Target, an RES family NAD+ phosphorylase: MRLWRLTRAPFAAAAFDGTGAARGGARWNSRGVHVAYGSSSRALAILEVLVHVTRENAPGDYVFIEAEVPDDAIDRLDAAQLPAGWRTEPPPPSLRAVGDEWVRTNRSLALRVPSAVVPEECNVLVNPRHARFAELRIQGSPQPMILDPRLLERIG

Starting minibinder: MSQFEYLAEVTGFTEEEVDKVFDLASDAYEALEEEKGNPTRKEKREILKKAIIEQAKLNGVSVDTALKNDDETLAYFEEVLFGQF

On the target, the site includes strand residues R5 to R8 and Y37, loop residues P10, F11 and R31, and helical stretches around R23 and H52. Every structure here, and every gain, loss or tie in binding, is computed rather than measured. Each trial mutates the parent, the best design so far.

## Trial 1: positions 30 and 79

We mutate E to L at position 30 and E to Y at position 79. Binder E30 forms a salt bridge with target R31, while E79 hydrogen bonds to target T7 and packs against T7, R8 and F11. Predicted binding drops sharply. Y79 adds contacts with target R5, L6 and Y62, but L30 only grazes R31, and binder E78 loses its hydrogen bond to target N57. These losses may outweigh the gains.

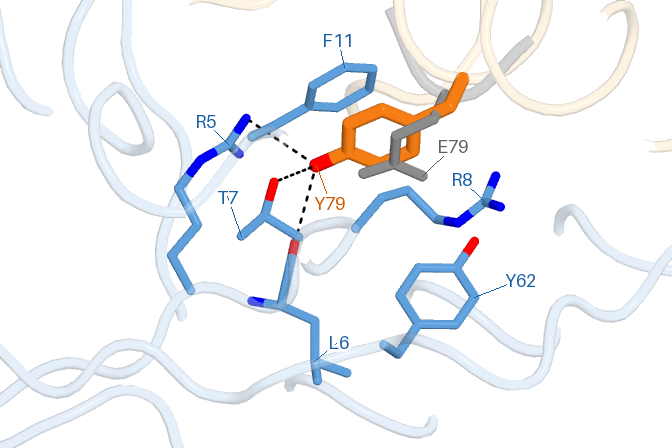
E to Y at position 79 near target R5, T7 and Y62, with the old side chain gray, the new one orange and target residues blue. Throughout, dashed lines are the polar contacts of just the one model drawn; a bond that most other predictions lack is treated as absent in the text.

## Trial 2: positions 3 and 4

We change Q to F at position 3 and F to W at position 4, which rest on target F11 and R23 respectively. Modelled affinity decreases greatly. Both contacts persist and F3 also reaches target A14 and G20, but binder E79 loses its bond to target T7. The larger rings may disturb the surrounding fit.

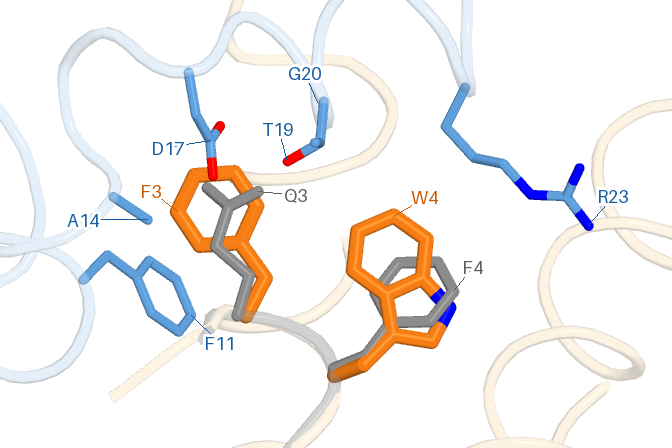
Q to F at position 3 and F to W at position 4, with target F11, A14, G20 and R23.

## Trial 3: positions 38 and 71

Consider N to F at position 38 and D to H at position 71. Binder loop residue N38 lies against target P90, and D71 brushes target E56. The pair is predicted to hurt binding. F38 adds target P91 and H71 bonds to the E56 backbone, yet binder F22, S26 and R41 lose contacts, suggesting a costly shift in pose.

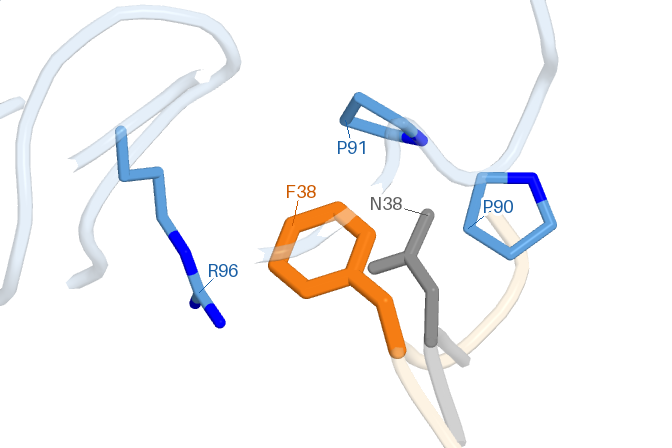
N to F at position 38 near target P90, P91 and R96, with the old binder laid onto the new pose.

## Trial 4: positions 38 and 76

N to F at position 38, beside target P90, now accompanies Y to W at position 76. Binder Y76 packs against target R8, P10, F11 and D61, and hydrogen bonds to D61. Compared with the parent, this produces much looser predicted binding. F38 extends to target P91 and R96, but W76 retains only R8 and F11. Tyrosine's shape and hydroxyl probably suit this spot better.

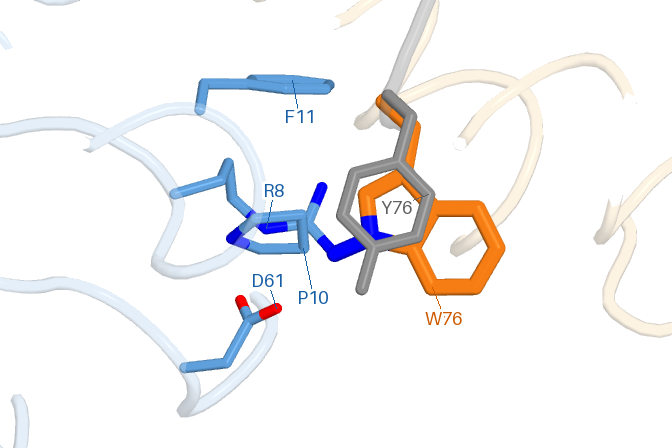
Y to W at position 76, with target R8, P10, F11 and D61.

## Trial 5: positions 3 and 76

We mutate Q to V at position 3 and Y to D at position 76, both neighbors of target F11. Computed affinity turns out far lower. V3 keeps that contact, while D76 trades all of tyrosine's interactions for a salt bridge with target R8. Charge pairing seems a poor substitute for the ring.

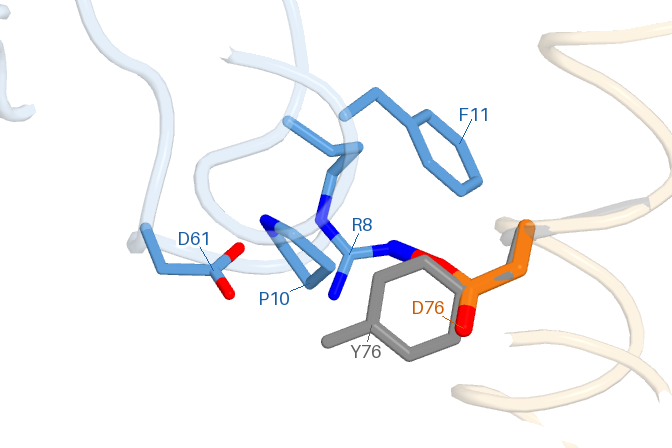
Y to D at position 76, with target R8, P10, F11 and D61.

## Trial 6: positions 3 and 79

Next come Q to N at position 3, against target F11, and E to P at position 79, against target T7, R8 and F11. Predicted binding falls steeply. N3 still meets F11, but P79 makes no lasting contact. Proline cannot donate a backbone hydrogen bond, so it may also distort the binder's last helix.

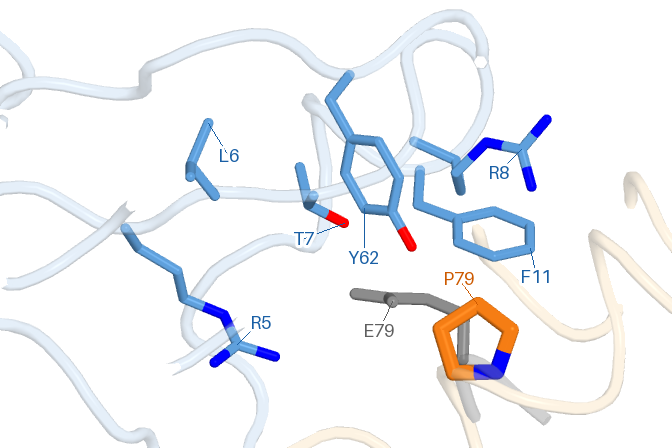
E to P at position 79, with target T7, R8 and F11.

## Trial 7: positions 78 and 85

We change E to P at position 78 and F to I at position 85. Binder E78 bonds to target N57, and the terminal F85 nestles against target Y37, G38, E48 and N123. Modelled affinity decreases greatly, and the binder cannot be placed reliably. A helix-breaking proline or the missing ring could be responsible, but there are no dependable contacts to check.

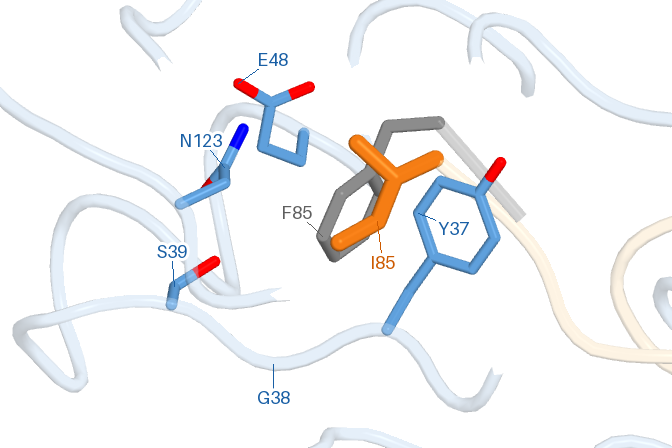
F to I at position 85, with target Y37, G38, E48 and N123.

## Trial 8: positions 23 and 80

Take D to S at position 23 and V to M at position 80. Binder D23 forms a salt bridge with target R23, and V80 touches target F11. Together they are expected to hurt binding. M80 reaches nothing new, while S23 gives up the salt bridge, a plausible cause.

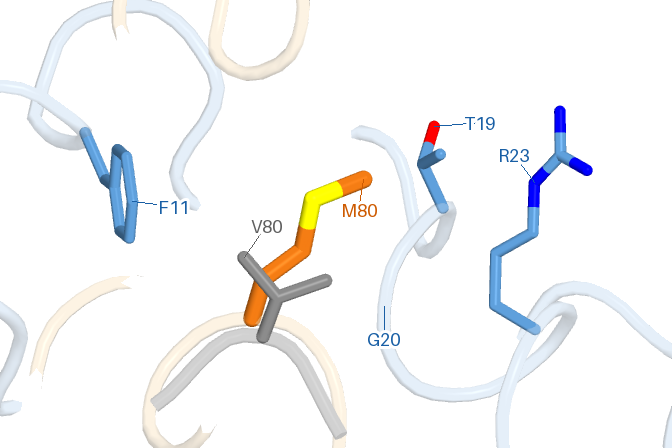
V to M at position 80, with target F11, T19, G20 and R23.

## Trial 9: positions 41 and 82

We mutate R to K at position 41 and F to V at position 82. Binder R41 bonds to the target backbone at V51 and V53 and lies against H52 and T54, while F82 skims H52. This produces much looser modelled binding. K41 keeps the V51 bond, V82 has no stable partner, and binder F22, S26 and Q84 lose contacts. The cause may extend beyond the mutated side chains.

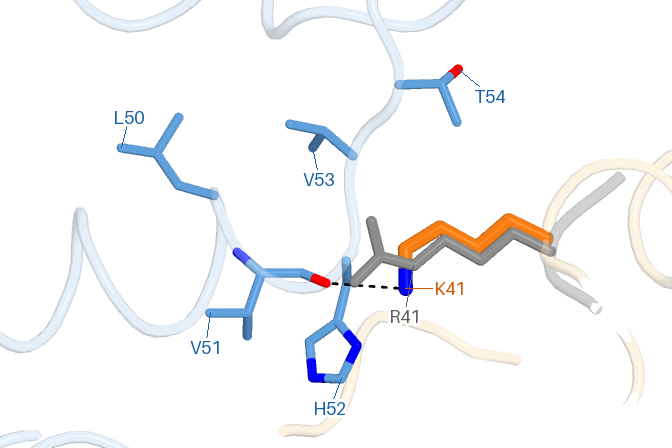
R to K at position 41, with target V51, H52, V53 and T54.

## Trial 10: positions 75 and 84

We change A to N at position 75 and Q to H at position 84. Binder A75 scarcely reaches target R8 and N57. Q84 bonds to target R5 and packs against G20, A21, A26 and Y37. Predicted affinity turns out higher, and this design becomes the parent.

N75 now packs against R8 and N57, H84 bonds to the A21 backbone, and binder F85 gains target V49 and H52. A snugger fit at this end seems to outweigh binder R41 losing its backbone bonds, though neither mutation can be credited alone.

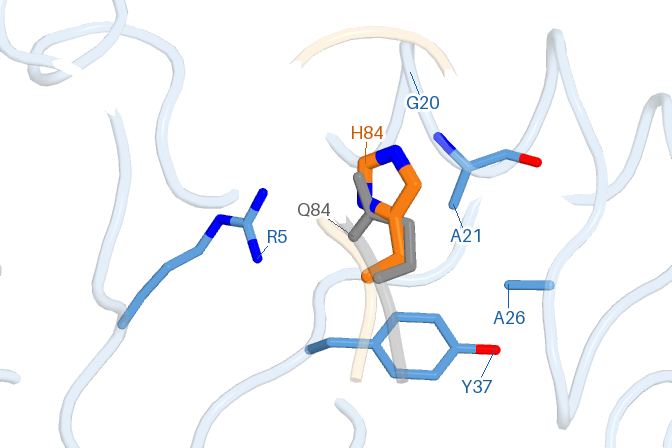
Q to H at position 84, with target R5, G20, A21, A26 and Y37.

## Trial 11: positions 22 and 81

Next are F to W at position 22 and L to R at position 81. Both old residues pack against target R23, and binder L81 also meets target G24. Predicted binding drops sharply, with no trustworthy pose. Crowding or repulsion between arginines is possible, but remains a guess.

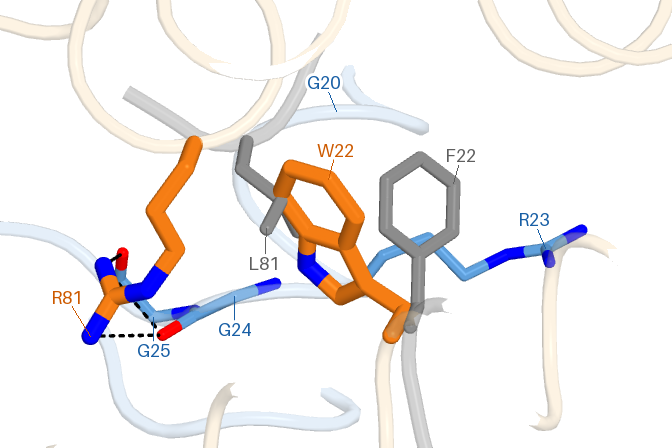
F to W at position 22 and L to R at position 81, with target R23 and G24.

## Trial 12: positions 30 and 41

We mutate E to D at position 30 and R to E at position 41. In this parent, binder E30 has no stable contact and R41 only grazes target H52 and N57. Computed affinity increases, and both mutations carry forward. D30 forms a salt bridge with target R31, E41 hydrogen bonds to target H52, and binder N38 gains a bond to the target E89 backbone. Turning two nearly idle residues into polar partners probably explains the gain.

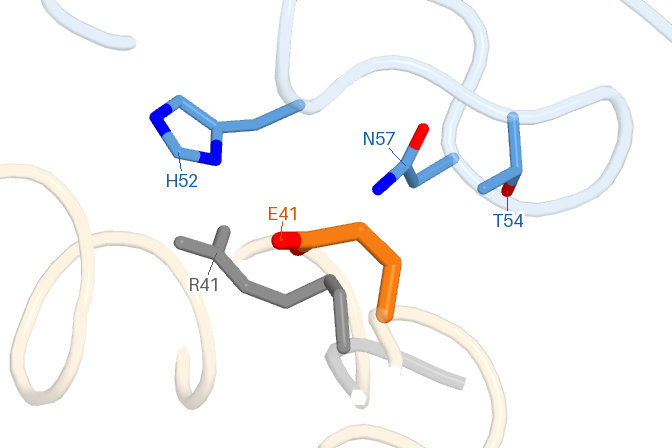
R to E at position 41, with target H52, T54 and N57.

## Trial 13: positions 6 and 19

Consider Y to L at position 6 and D to W at position 19. Binder Y6 covers target P10 and F11, and D19 holds target R23 through a salt bridge and a backbone hydrogen bond. The pair is predicted to hurt binding. L6 keeps both partners, but W19 hardly reaches R23, making the lost polar contacts the likelier cause.

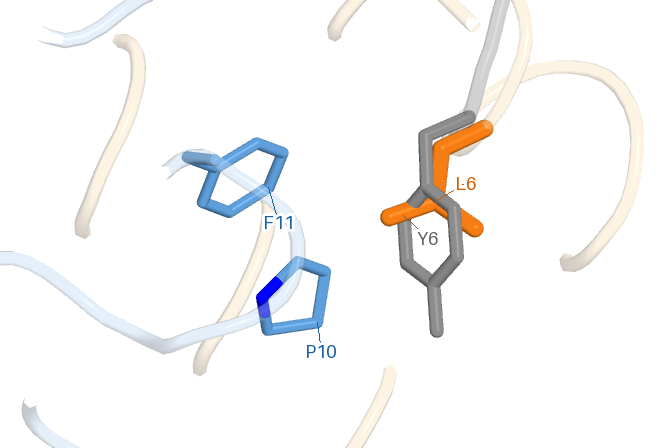
Y to L at position 6, with target P10 and F11.

## Trial 14: positions 22 and 23

We change F to Y at position 22 and D to I at position 23, which meet target R23 by packing and a salt bridge respectively. This produces looser predicted binding. Y22 still packs, but I23 cannot pair with the charge. As with serine, removing this acid appears costly.

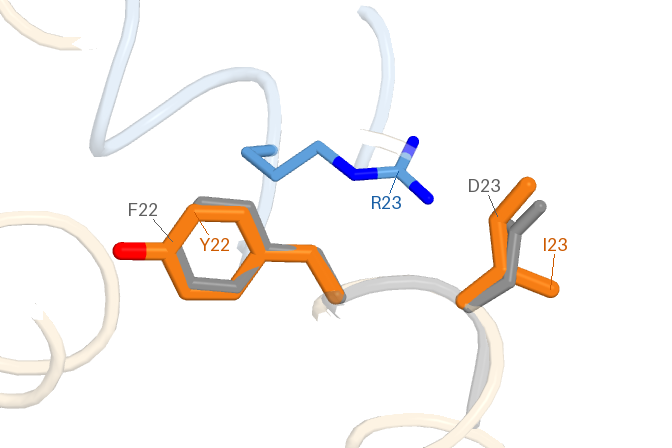
F to Y at position 22 and D to I at position 23, with target R23.

## Trial 15: positions 37 and 79

We mutate G to M at position 37, which has no stable contact, and E to W at position 79. Binder E79 now pairs with target R5, bonds to T7 and Y62, and packs against T7, R8 and F11. Modelled affinity turns out essentially unchanged, so the parent stays. M37 remains unengaged. W79 keeps the T7 bond and adds packing against target V49 and Y62, perhaps offsetting the lost salt bridge.

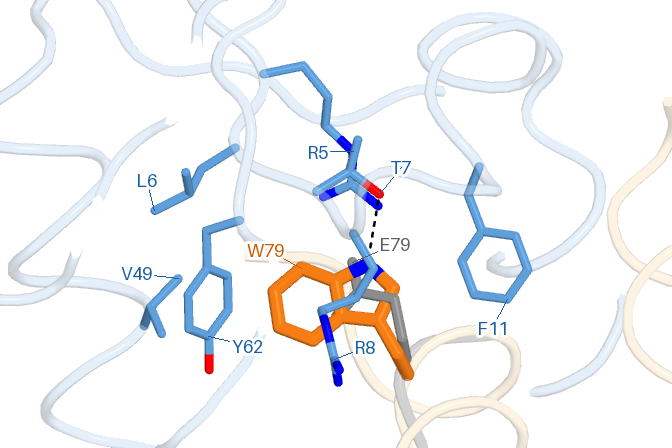
E to W at position 79, with target R5, T7, F11, V49 and Y62.

## Trial 16: positions 30 and 84

Next come D to E at position 30, paired with target R31, and H to R at position 84, which bonds to the target backbone at G20 and A21. Predicted binding drops. E30 keeps the salt bridge, but R84 loses both bonds, and binder E79 and G83 let go of target R5. A long, positive side chain may fit poorly so near that arginine.

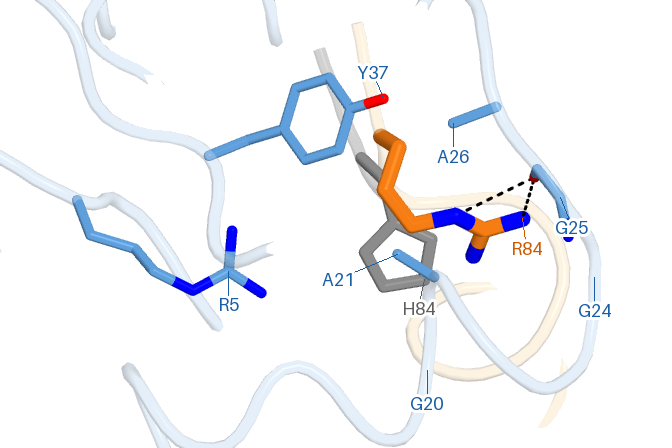
H to R at position 84, with target R5, G20, A21 and Y37.

## Trial 17: positions 4 and 19

We change F to N at position 4, which packs against target R23, and D to E at position 19, which forms a salt bridge with it. Computed affinity decreases. N4 hydrogen bonds to R23 and E19 keeps the bridge, but position 19's backbone bond and binder D23's bridge disappear. This arginine seems to need precise geometry as well as opposite charge.

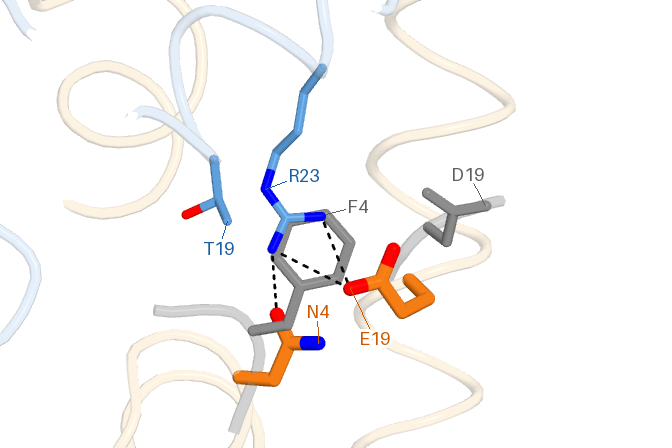
F to N at position 4 and D to E at position 19, with target T19 and R23.

## What this target wants

The best design comes from trial 12 and carries D30, E41, N75 and H84. It is predicted to bind far better than the start, with a confidently modelled interface.

Final sequence: MSQFEYLAEVTGFTEEEVDKVFDLASDAYDALEEEKGNPTEKEKREILKKAIIEQAKLNGVSVDTALKNDDETLNYFEEVLFGHF

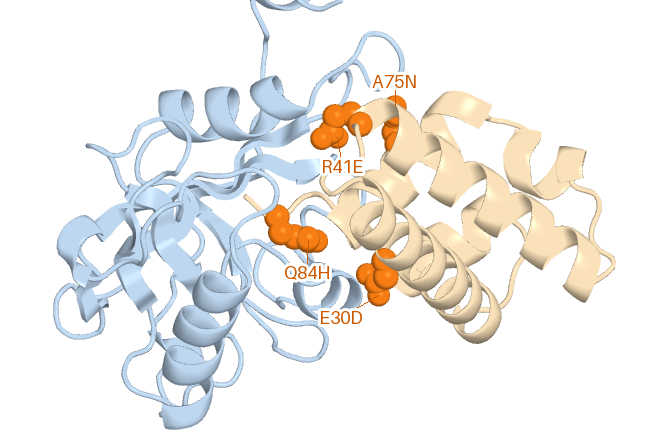
The final complex, with the target pale blue, the binder pale orange and side chains that differ from the start as orange spheres.

Because mutations came in pairs, preferences at single positions are inferences. Around target R23, the predictions favor short acids at binder positions 19 and 23, with hydrophobic packing from F4, F22 and L81. They also favor acids at binder 30 and 41, facing target R31 and H52.

Around target R8, P10 and F11, they favor keeping binder Q3, Y6, Y76 and V80, with the polar N75 alongside. Position 79 accepts glutamate or, in the pairing tried, tryptophan. At the binder's tail, they favor H84 for backbone hydrogen bonds and the F85 ring against target E48, V49 and H52.

The predictions argue against proline in the last helix, arginine at binder 81 or 84, replacing Y76, and removing the acids around target R23. Extra local contacts deserve caution when they cost established ones elsewhere.